The target is a DUF2508 family protein from an unclassified Rhizobium, possibly just one domain of it: MNDRSQQAFRPIKRTKNQRSQKKDLRFAETRVDKITQQLACQMAVIGEHRVNCFSAQSDNALLARIYDRRRRAMDYLLRIQAFR

The starting design is a 93-residue minibinder: SPLEEAKEDFMLAMMENGVSFDDAEDMFEALLRILRRDPRAGRRAARALRRYDRGRMSAEEFLRVIYEVLRKYDPELAEIARQALEAARAAAQ

Modelled complex:
């Protein structure tokens, strides 16, 4: 979607729309940051388990879910940033 | 906390399907009230969110459950969920 088509949608003057867009962006940014921290924490947990010669399927399943959650959050963030 | 995590998961699920932050937040609070009053309905919504987040439920199926759970208790929020459901159906074509 290019910038020319975005000018036809709605005026930016309404405070509710501006506040809603700020909340959406802040939520998306914070969500990506929190999930990125969760990813780093899970990688550290897996590293500790390897040092202690433990390996668990639940470790890898959780890591995969955290990657998927981060991807969805990032996709959402990128979509709302593209409409700015 | 498990509650905060559930809220953030719900918020993303609704917002990525076109629901505003404020409406999604209102929906989550309504669902918490429903969970206390009608635990079967509240648990149905919670299970649907988990399945949706894990890729085992489509956006259409998830939004239909949220609509059906809200419909009896908060018709205005249910209408917002219905609109998101119709948008998800159109996107799936």
């Amino acid at each position: 979607m290019n910038d020319r088509s975005q000018q036809a949608f709605r005026p930016i003057k309404r405070t509710k729309n501006q506040r809603s867009q700020k909340k959406d962006l802040r939520f998306a940014e914070t969500r990506v940051d929190k999930i990125t921290q969760q990813l780093a924490c899970q990688m550290a947990v897996i590293g500790e388990h390897r040092v202690n010669c433990f390996s668990a399927q639940s470790d890898n399943a959780l890591l995969a879910r955290i990657y998927d959650r981060r991807r969805r959050a990032m996709d959402y963030l990128l979509r709302i940033q593209a409409f700015r | 906390s498990p509650l905060e995590e559930a809220k953030e998961d719900f918020m993303l699920a609704m917002m990525e399907n076109g629901v505003s932050f404020d409406d999604a937040e209102d929906m989550f609070e309504a669902l918490l009230r429903i969970l206390r009053r009608d635990p079967r309905a509240g648990r149905r919504a919670a299970r649907a969110l988990r399945r949706y987040d894990r890729g085992r439920m489509s956006a259409e199926e998830f939004l239909r459950v949220i609509y059906e759970v809200l419909r009896k208790y908060d018709p205005e929020l249910a209408e917002i969920a219905r609109q998101a459901l119709e948008a998800a159906r159109a996107a799936a074509q």

The site lies on the target's helices. It is rich in positive charge (K23, R31, K34, R65, R69, R72, R79) and also includes aromatic F27 and Y76, along with S20, D24 and A73. Every structure and outcome here is computed, not measured. Each step changes the binder and is compared with the baseline, the best design so far.

## Step 1: positions 9, 21 and 22

Binder D9 forms salt bridges with target R31 and R69, F21 rests on target K23 and F27, and D22 pairs with that lysine. Is D to M at position 9, with F to H at 21 and D to S at 22, predicted to be better, worse or a tie?

Worse. The binder shifts, all three salt bridges go, and binder M11 and L12 leave target F27. Removing two acids probably hurts on so positive a surface.

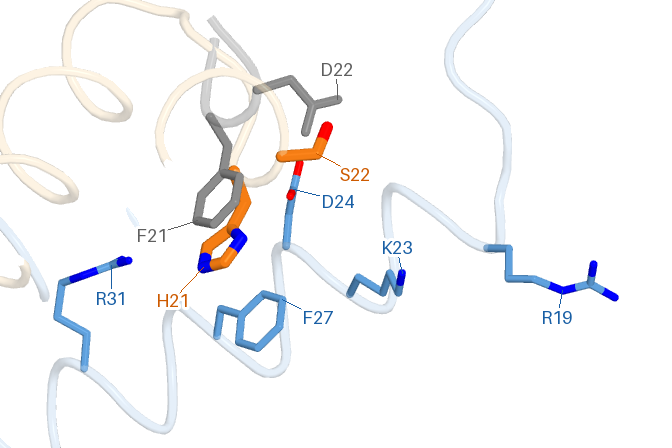
F to H at 21 and D to S at 22 near target K23 and F27, with old side chains gray, new ones orange and target residues blue. Only one of the repeated predictions is pictured each time, with dashes for its possible hydrogen bonds; some don't hold up in repeat predictions, and the text doesn't count them.

## Step 2: positions 5, 11 and 13

Binder M11 lies against target F27, while E5 and A13 only graze target Q38 and R72. Is binding predicted to improve with E to Q at position 5, M to Q at 11 and A to V at 13?

No, it is far worse, and no reliable complex emerges. Losing methionine's nonpolar contact may matter, but the changes cannot be separated.

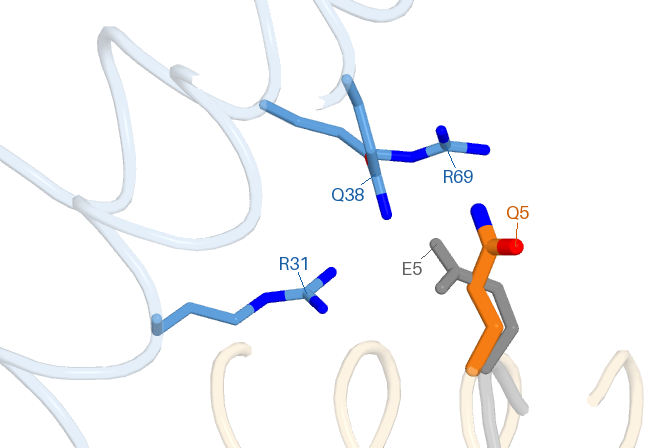
E to Q at 5, with target R31, Q38 and R69.

## Step 3: position 16

Binder E16 pairs with target R72 and has a backbone hydrogen bond to target R79. Would E to R at position 16 make predicted binding suffer?

Yes, severely: the binder's placement becomes uncertain. The change likely turns attraction to these arginines into repulsion.

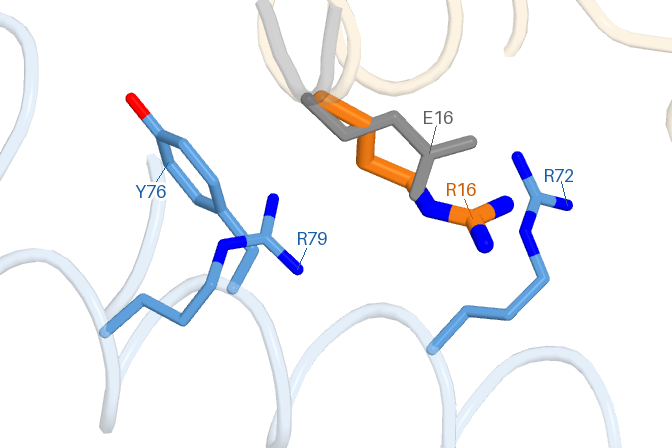
E to R at 16, laid onto the baseline pose, with target R72, Y76 and R79.

## Step 4: positions 5 and 13

Binder E5 and A13 only brush target Q38 and R72. Would I regret ordering E to Q at position 5 with A to D at 13?

Probably; predicted binding gets worse. Q5 gains a hydrogen bond to target Q38 and D13 a salt bridge with target R72, but binder L12 loses that arginine. The new bonds may come at the expense of existing packing.

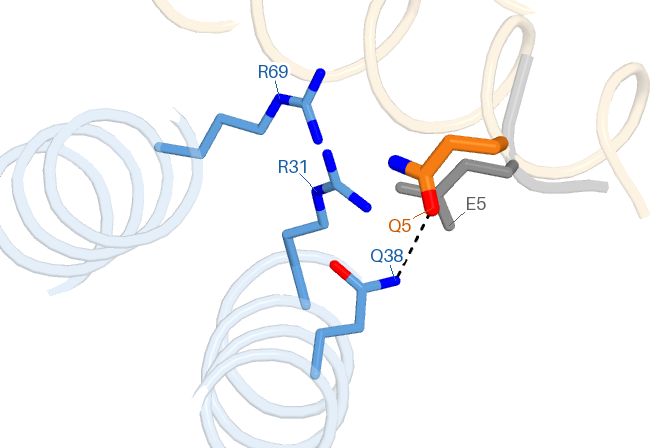
E to Q at 5, beside target Q38, R31 and R69.

## Step 5: position 20

Binder S20, in a loop, makes faint contact with the target's own S20 and D24. Does S to D at position 20 come out better, worse or tied in the prediction?

Better, and it joins the baseline. The aspartate hydrogen-bonds to target S20, probably because it reaches further than serine and is a strong acceptor.

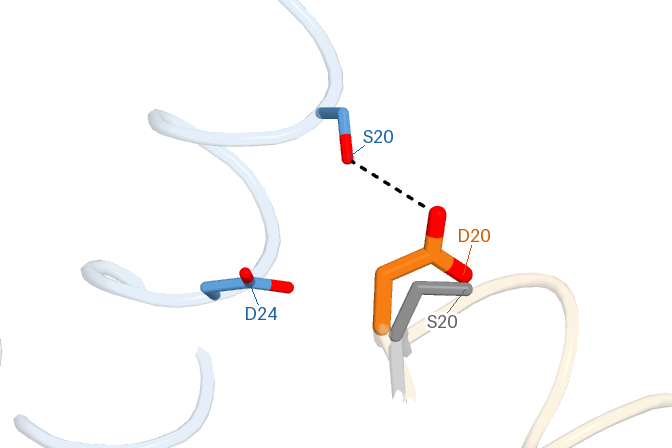
S to D at 20, with target S20 and D24.

## Step 6: position 8

Binder E8 forms salt bridges with target R31 and K34. Is the binder expected to bind better with E to T at position 8?

No, worse. Threonine touches target F27 and R31, but it is short and neutral, and this packing apparently cannot replace two charge pairs.

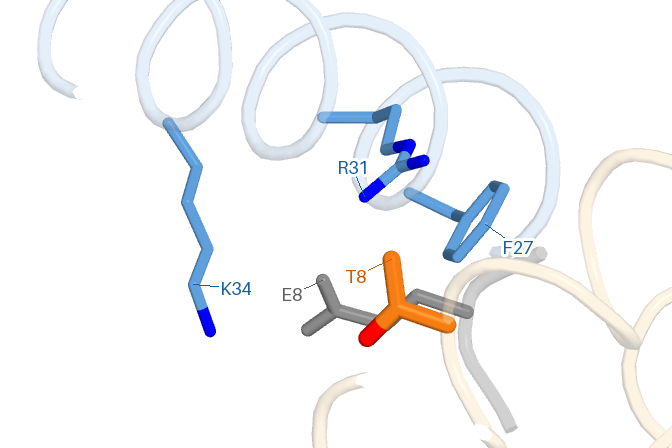
E to T at 8, with target F27, R31 and K34.

## Step 7: position 21

Binder F21 sits against target K23 and F27, with a backbone hydrogen bond to target D24. Would modelled binding suffer from F to Y at position 21?

No, it holds steady, and the baseline stays. Tyrosine keeps the same contacts, suggesting that the ring does the work and the hydroxyl adds little.

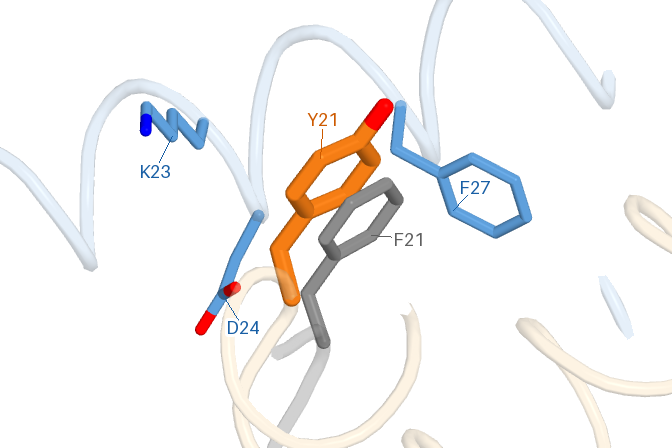
F to Y at 21, with target K23, D24 and F27.

## Step 8: position 92

Binder A92, in the fifth helix, has no lasting contact with the target. Is A to S at position 92 an order I'd regret?

Not really; predicted binding is about the same. Serine also stays clear of the target, and the change is not kept.

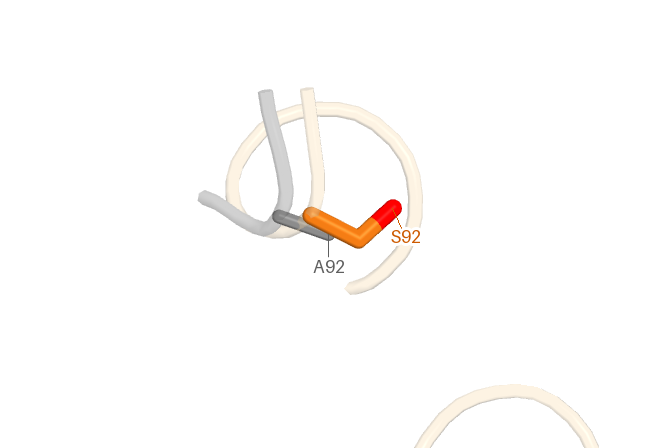
A to S at 92, with no target residue close enough to draw.

## Step 9: positions 8, 11 and 20

Binder E8 pairs with target R31 and K34, M11 meets target F27, and D20 bonds to target S20. How does the prediction rate E to Q at position 8, M to V at 11 and D to H at 20?

Far worse, with no dependable pose. Two acids vanish and a nonpolar side chain shortens, and any of these could contribute.

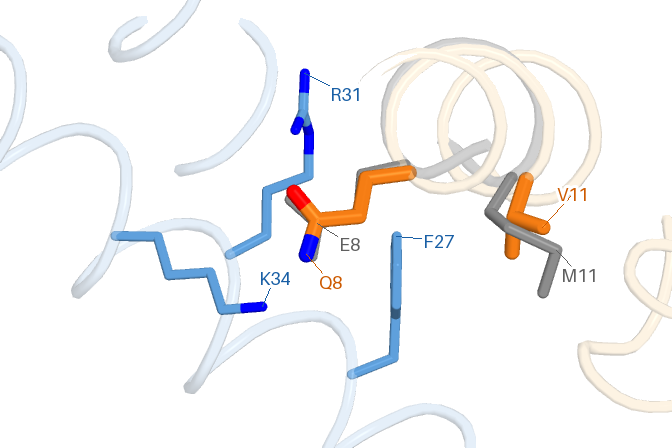
E to Q at 8 and M to V at 11, laid onto the baseline pose, with target F27, R31 and K34.

## Step 10: positions 15, 16 and 22

Binder M15 nestles among target D24, F27 and Y76, while E16 and D22 pair with target R72 and K23. Does predicted binding improve with M to W at position 15, E to I at 16 and D to E at 22?

No, it is far worse, and the docking is unreliable. Tryptophan may be too bulky, and isoleucine cannot form a salt bridge.

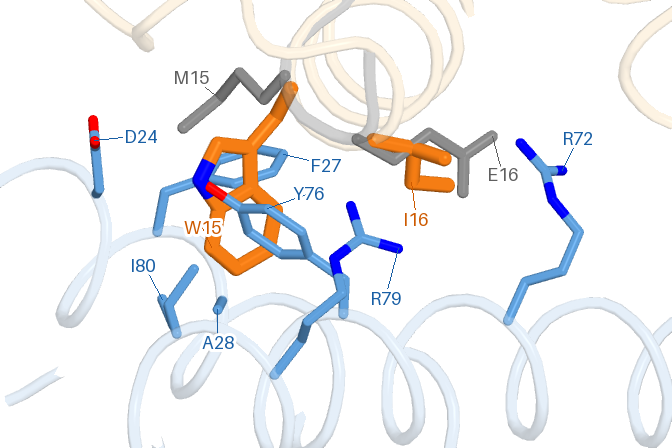
M to W at 15 and E to I at 16, laid onto the baseline pose, with target F27, R72 and Y76.

## Step 11: positions 12 and 21

Binder L12 contacts target F27, R31, R72, A73 and Y76, and F21 lies on target K23 and F27. Would L to Q at position 12 with F to Y at 21 harm predicted binding?

No, it actually improves, and both changes enter the baseline. Q12 touches only target F27 and R31 but hydrogen-bonds to that arginine, which loses its salt bridge with binder E8. Y21 keeps the old contacts and tied on its own, so glutamine likely supplies the gain by offering R31 a polar partner.

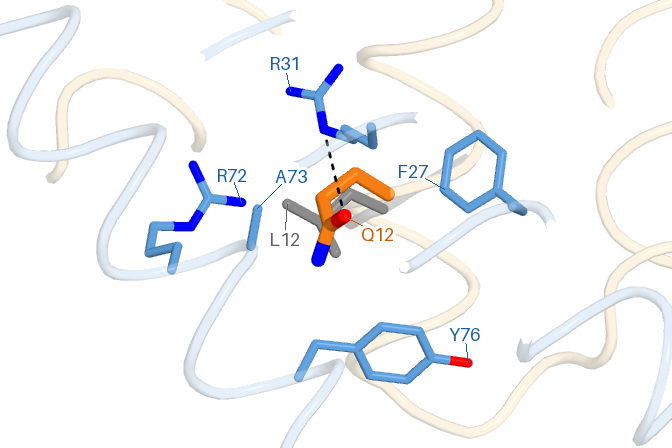
L to Q at 12, with target F27, R31, R72, A73 and Y76.

## Step 12: positions 8, 12 and 23

Binder E8 now pairs with target K34 alone, Q12 bonds to target R31, and binder D23 has no stable contact. Would I regret E to Y at position 8, Q to N at 12 and D to T at 23?

Probably; predicted binding is far worse, with no trustworthy pose. Tyrosine gives up a charge pair, and the shorter asparagine may not reach R31.

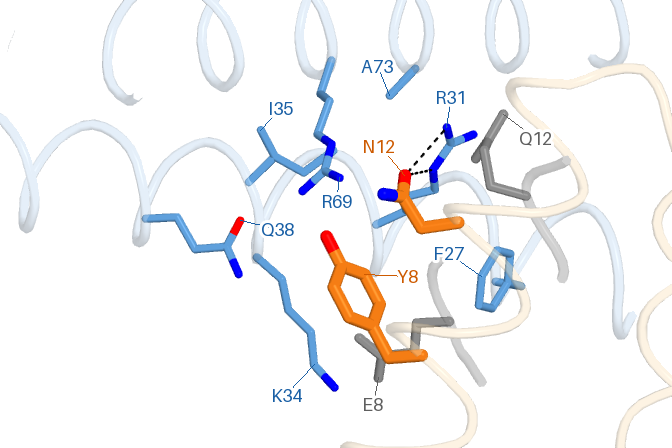
Q to N at 12 and E to Y at 8, with target F27, R31 and K34.

## Step 13: positions 23, 30 and 74

Binder D23, A30 and D74 make no consistent contact with the target. Is the forecast better, worse or a tie for D to E at position 23, A to M at 30 and D to H at 74?

Better, and all three carry forward. None of the new residues steadily touches the target, although binder R54 stops pressing against the like-charged target R65. The contacts do not clearly explain the gain.

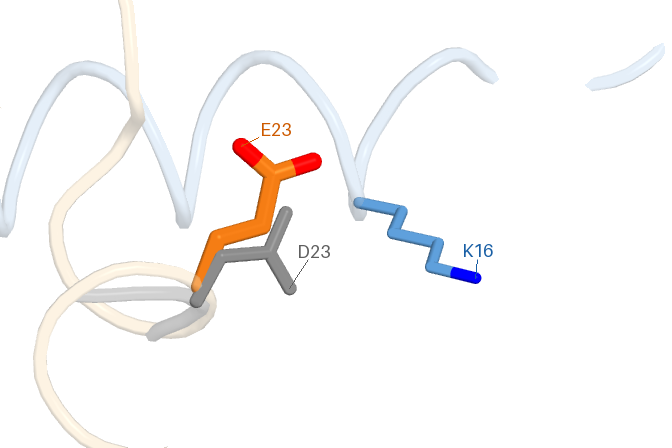
D to E at 23, with target K16.

## Step 14: position 13

Binder A13 just skims target R72. Does A to E at position 13 give better predicted binding?

No, worse. E13 pairs with R72, but the pose moves, binder D53 loses that arginine and binder E16 leaves target Y76. As in step 4, an acid here seems to disturb established contacts.

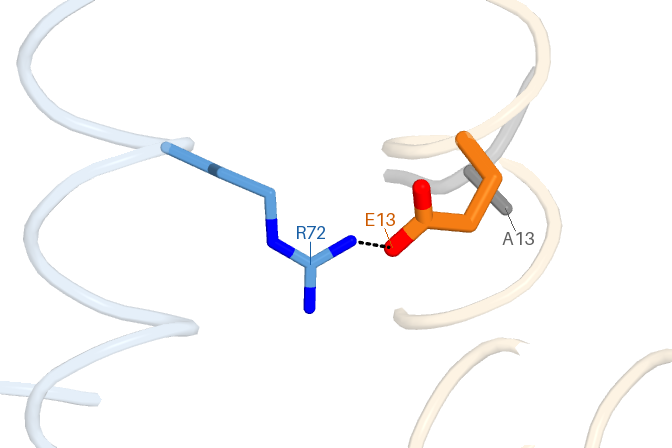
A to E at 13 beside target R72, with the old binder laid onto the new pose.

## Step 15: positions 11, 15 and 21

Binder M11, M15 and Y21 all touch target F27. Would computed binding suffer with M to Y at position 11, M to I at 15 and Y to N at 21?

Yes, greatly, and no convincing complex forms. Reshaping three of F27's neighbors at once probably spoils the fit around its ring.

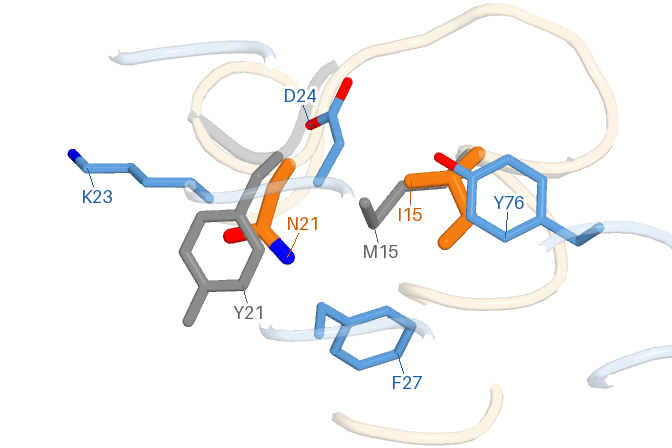
M to I at 15 and Y to N at 21, laid onto the baseline pose, with target K23, F27 and Y76.

## Step 16: position 52

Binder Y52, in the third helix, has only glancing contact with target R72. Would I be sorry to order Y to D at position 52?

Probably; predicted binding is far worse and the pose is uncertain. So slight a contact does not explain this, though the tyrosine may support the binder's own fold.

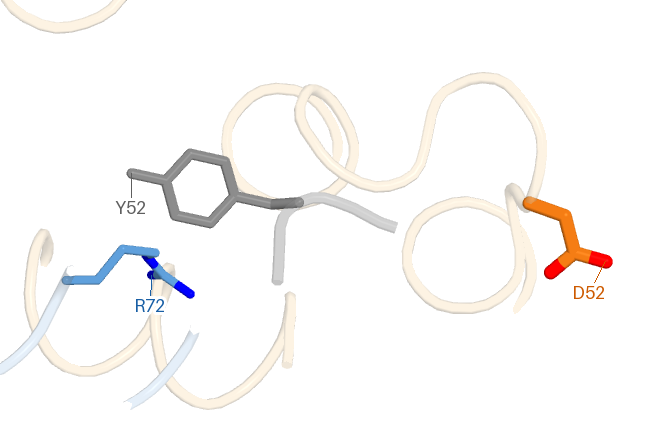
Y to D at 52, laid onto the baseline pose, with target R72.

## Step 17: positions 21 and 22

Binder Y21 covers target K23 and F27, and D22 pairs with the same lysine. Where does the prediction place Y to Q at position 21 with D to Q at 22?

Far below the baseline. Q21 keeps target K23 and the backbone bond to target D24 but loses F27, and Q22 hardly reaches K23. The missing ring and charge probably both count.

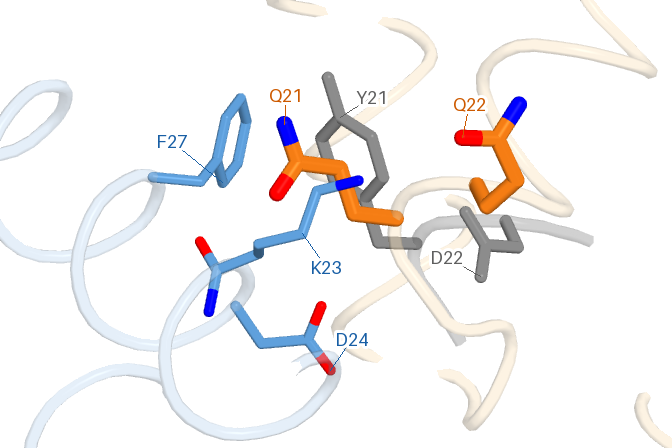
Y to Q at 21 and D to Q at 22, with target K23, D24 and F27.

## Step 18: positions 9, 15 and 52

Binder D9 pairs with target R31 and R69, M15 touches target D24, F27 and Y76, and Y52 grazes target R72. Is binding expected to improve with D to E at position 9, M to F at 15 and Y to E at 52?

No, it is far worse, without a credible pose. An acid at 52 may be enough, given step 16, so the other changes are hard to judge.

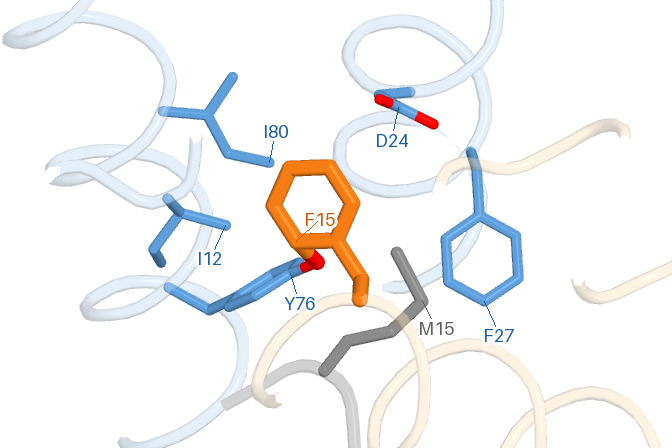
M to F at 15, with target D24, F27 and Y76.

## Step 19: positions 12, 13 and 53

Binder Q12 bonds to target R31, A13 brushes target R72, and D53 pairs with target R69 and R72. Would predicted binding suffer from Q to E at position 12, A to E at 13 and D to W at 53?

Yes, heavily, and the binder has no well-defined placement. Tryptophan cannot make the aspartate's salt bridges, and E13 was already unfavorable alone.

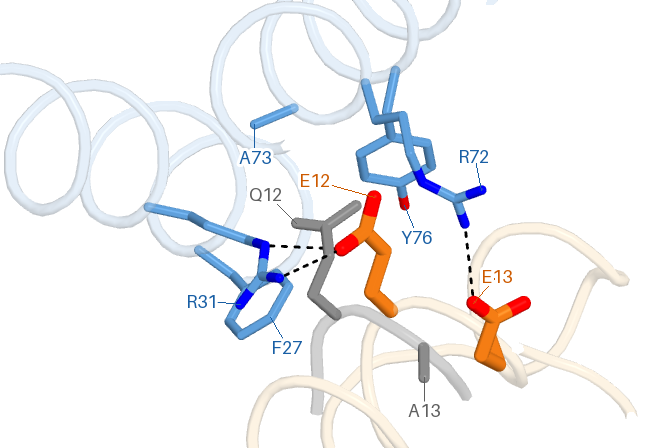
Q to E at 12 and A to E at 13, with target F27, R31 and R72.

## What this target wants

The best design comes from step 13 and carries Q12, D20, Y21, E23, M30 and H74. Its interface is confidently modelled, and it is predicted to bind far better than the start: SPLEEAKEDFMQAMMENGVDYDEAEDMFEMLLRILRRDPRAGRRAARALRRYDRGRMSAEEFLRVIYEVLRKYHPELAEIARQALEAARAAAQ

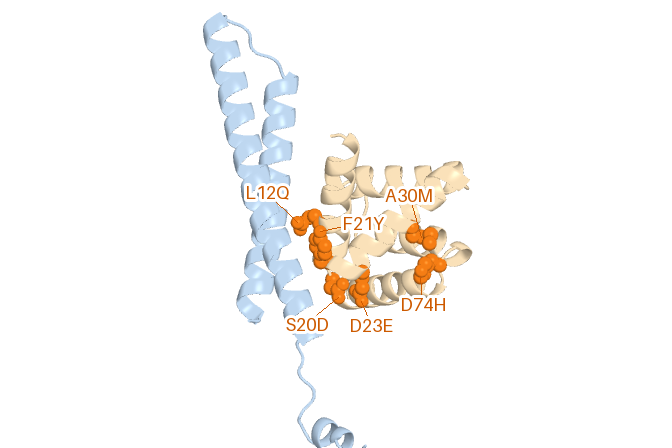
The final complex, with the target pale blue, the binder pale orange and the changed side chains as orange spheres.

The predictions favor well-placed acids around a small nonpolar patch. Binder E4 and E8 pair with target K34, D9 with R31 and R69, E16 with R72, D22 with K23, and D53 with R69 and R72. Single changes support the acids at 8 and 16 most directly.

Around target F27, they favor an aromatic ring at binder position 21 and flexible methionines at 11 and 15, although the methionines were only replaced alongside other changes. Binder Q12 and D20 add hydrogen bonds to target R31 and S20.

The predictions argue against a positive charge at binder position 16, against stripping away paired acids, and against adding acids indiscriminately. Position 13 does best as alanine and position 52 as tyrosine, even though both lie near target R72.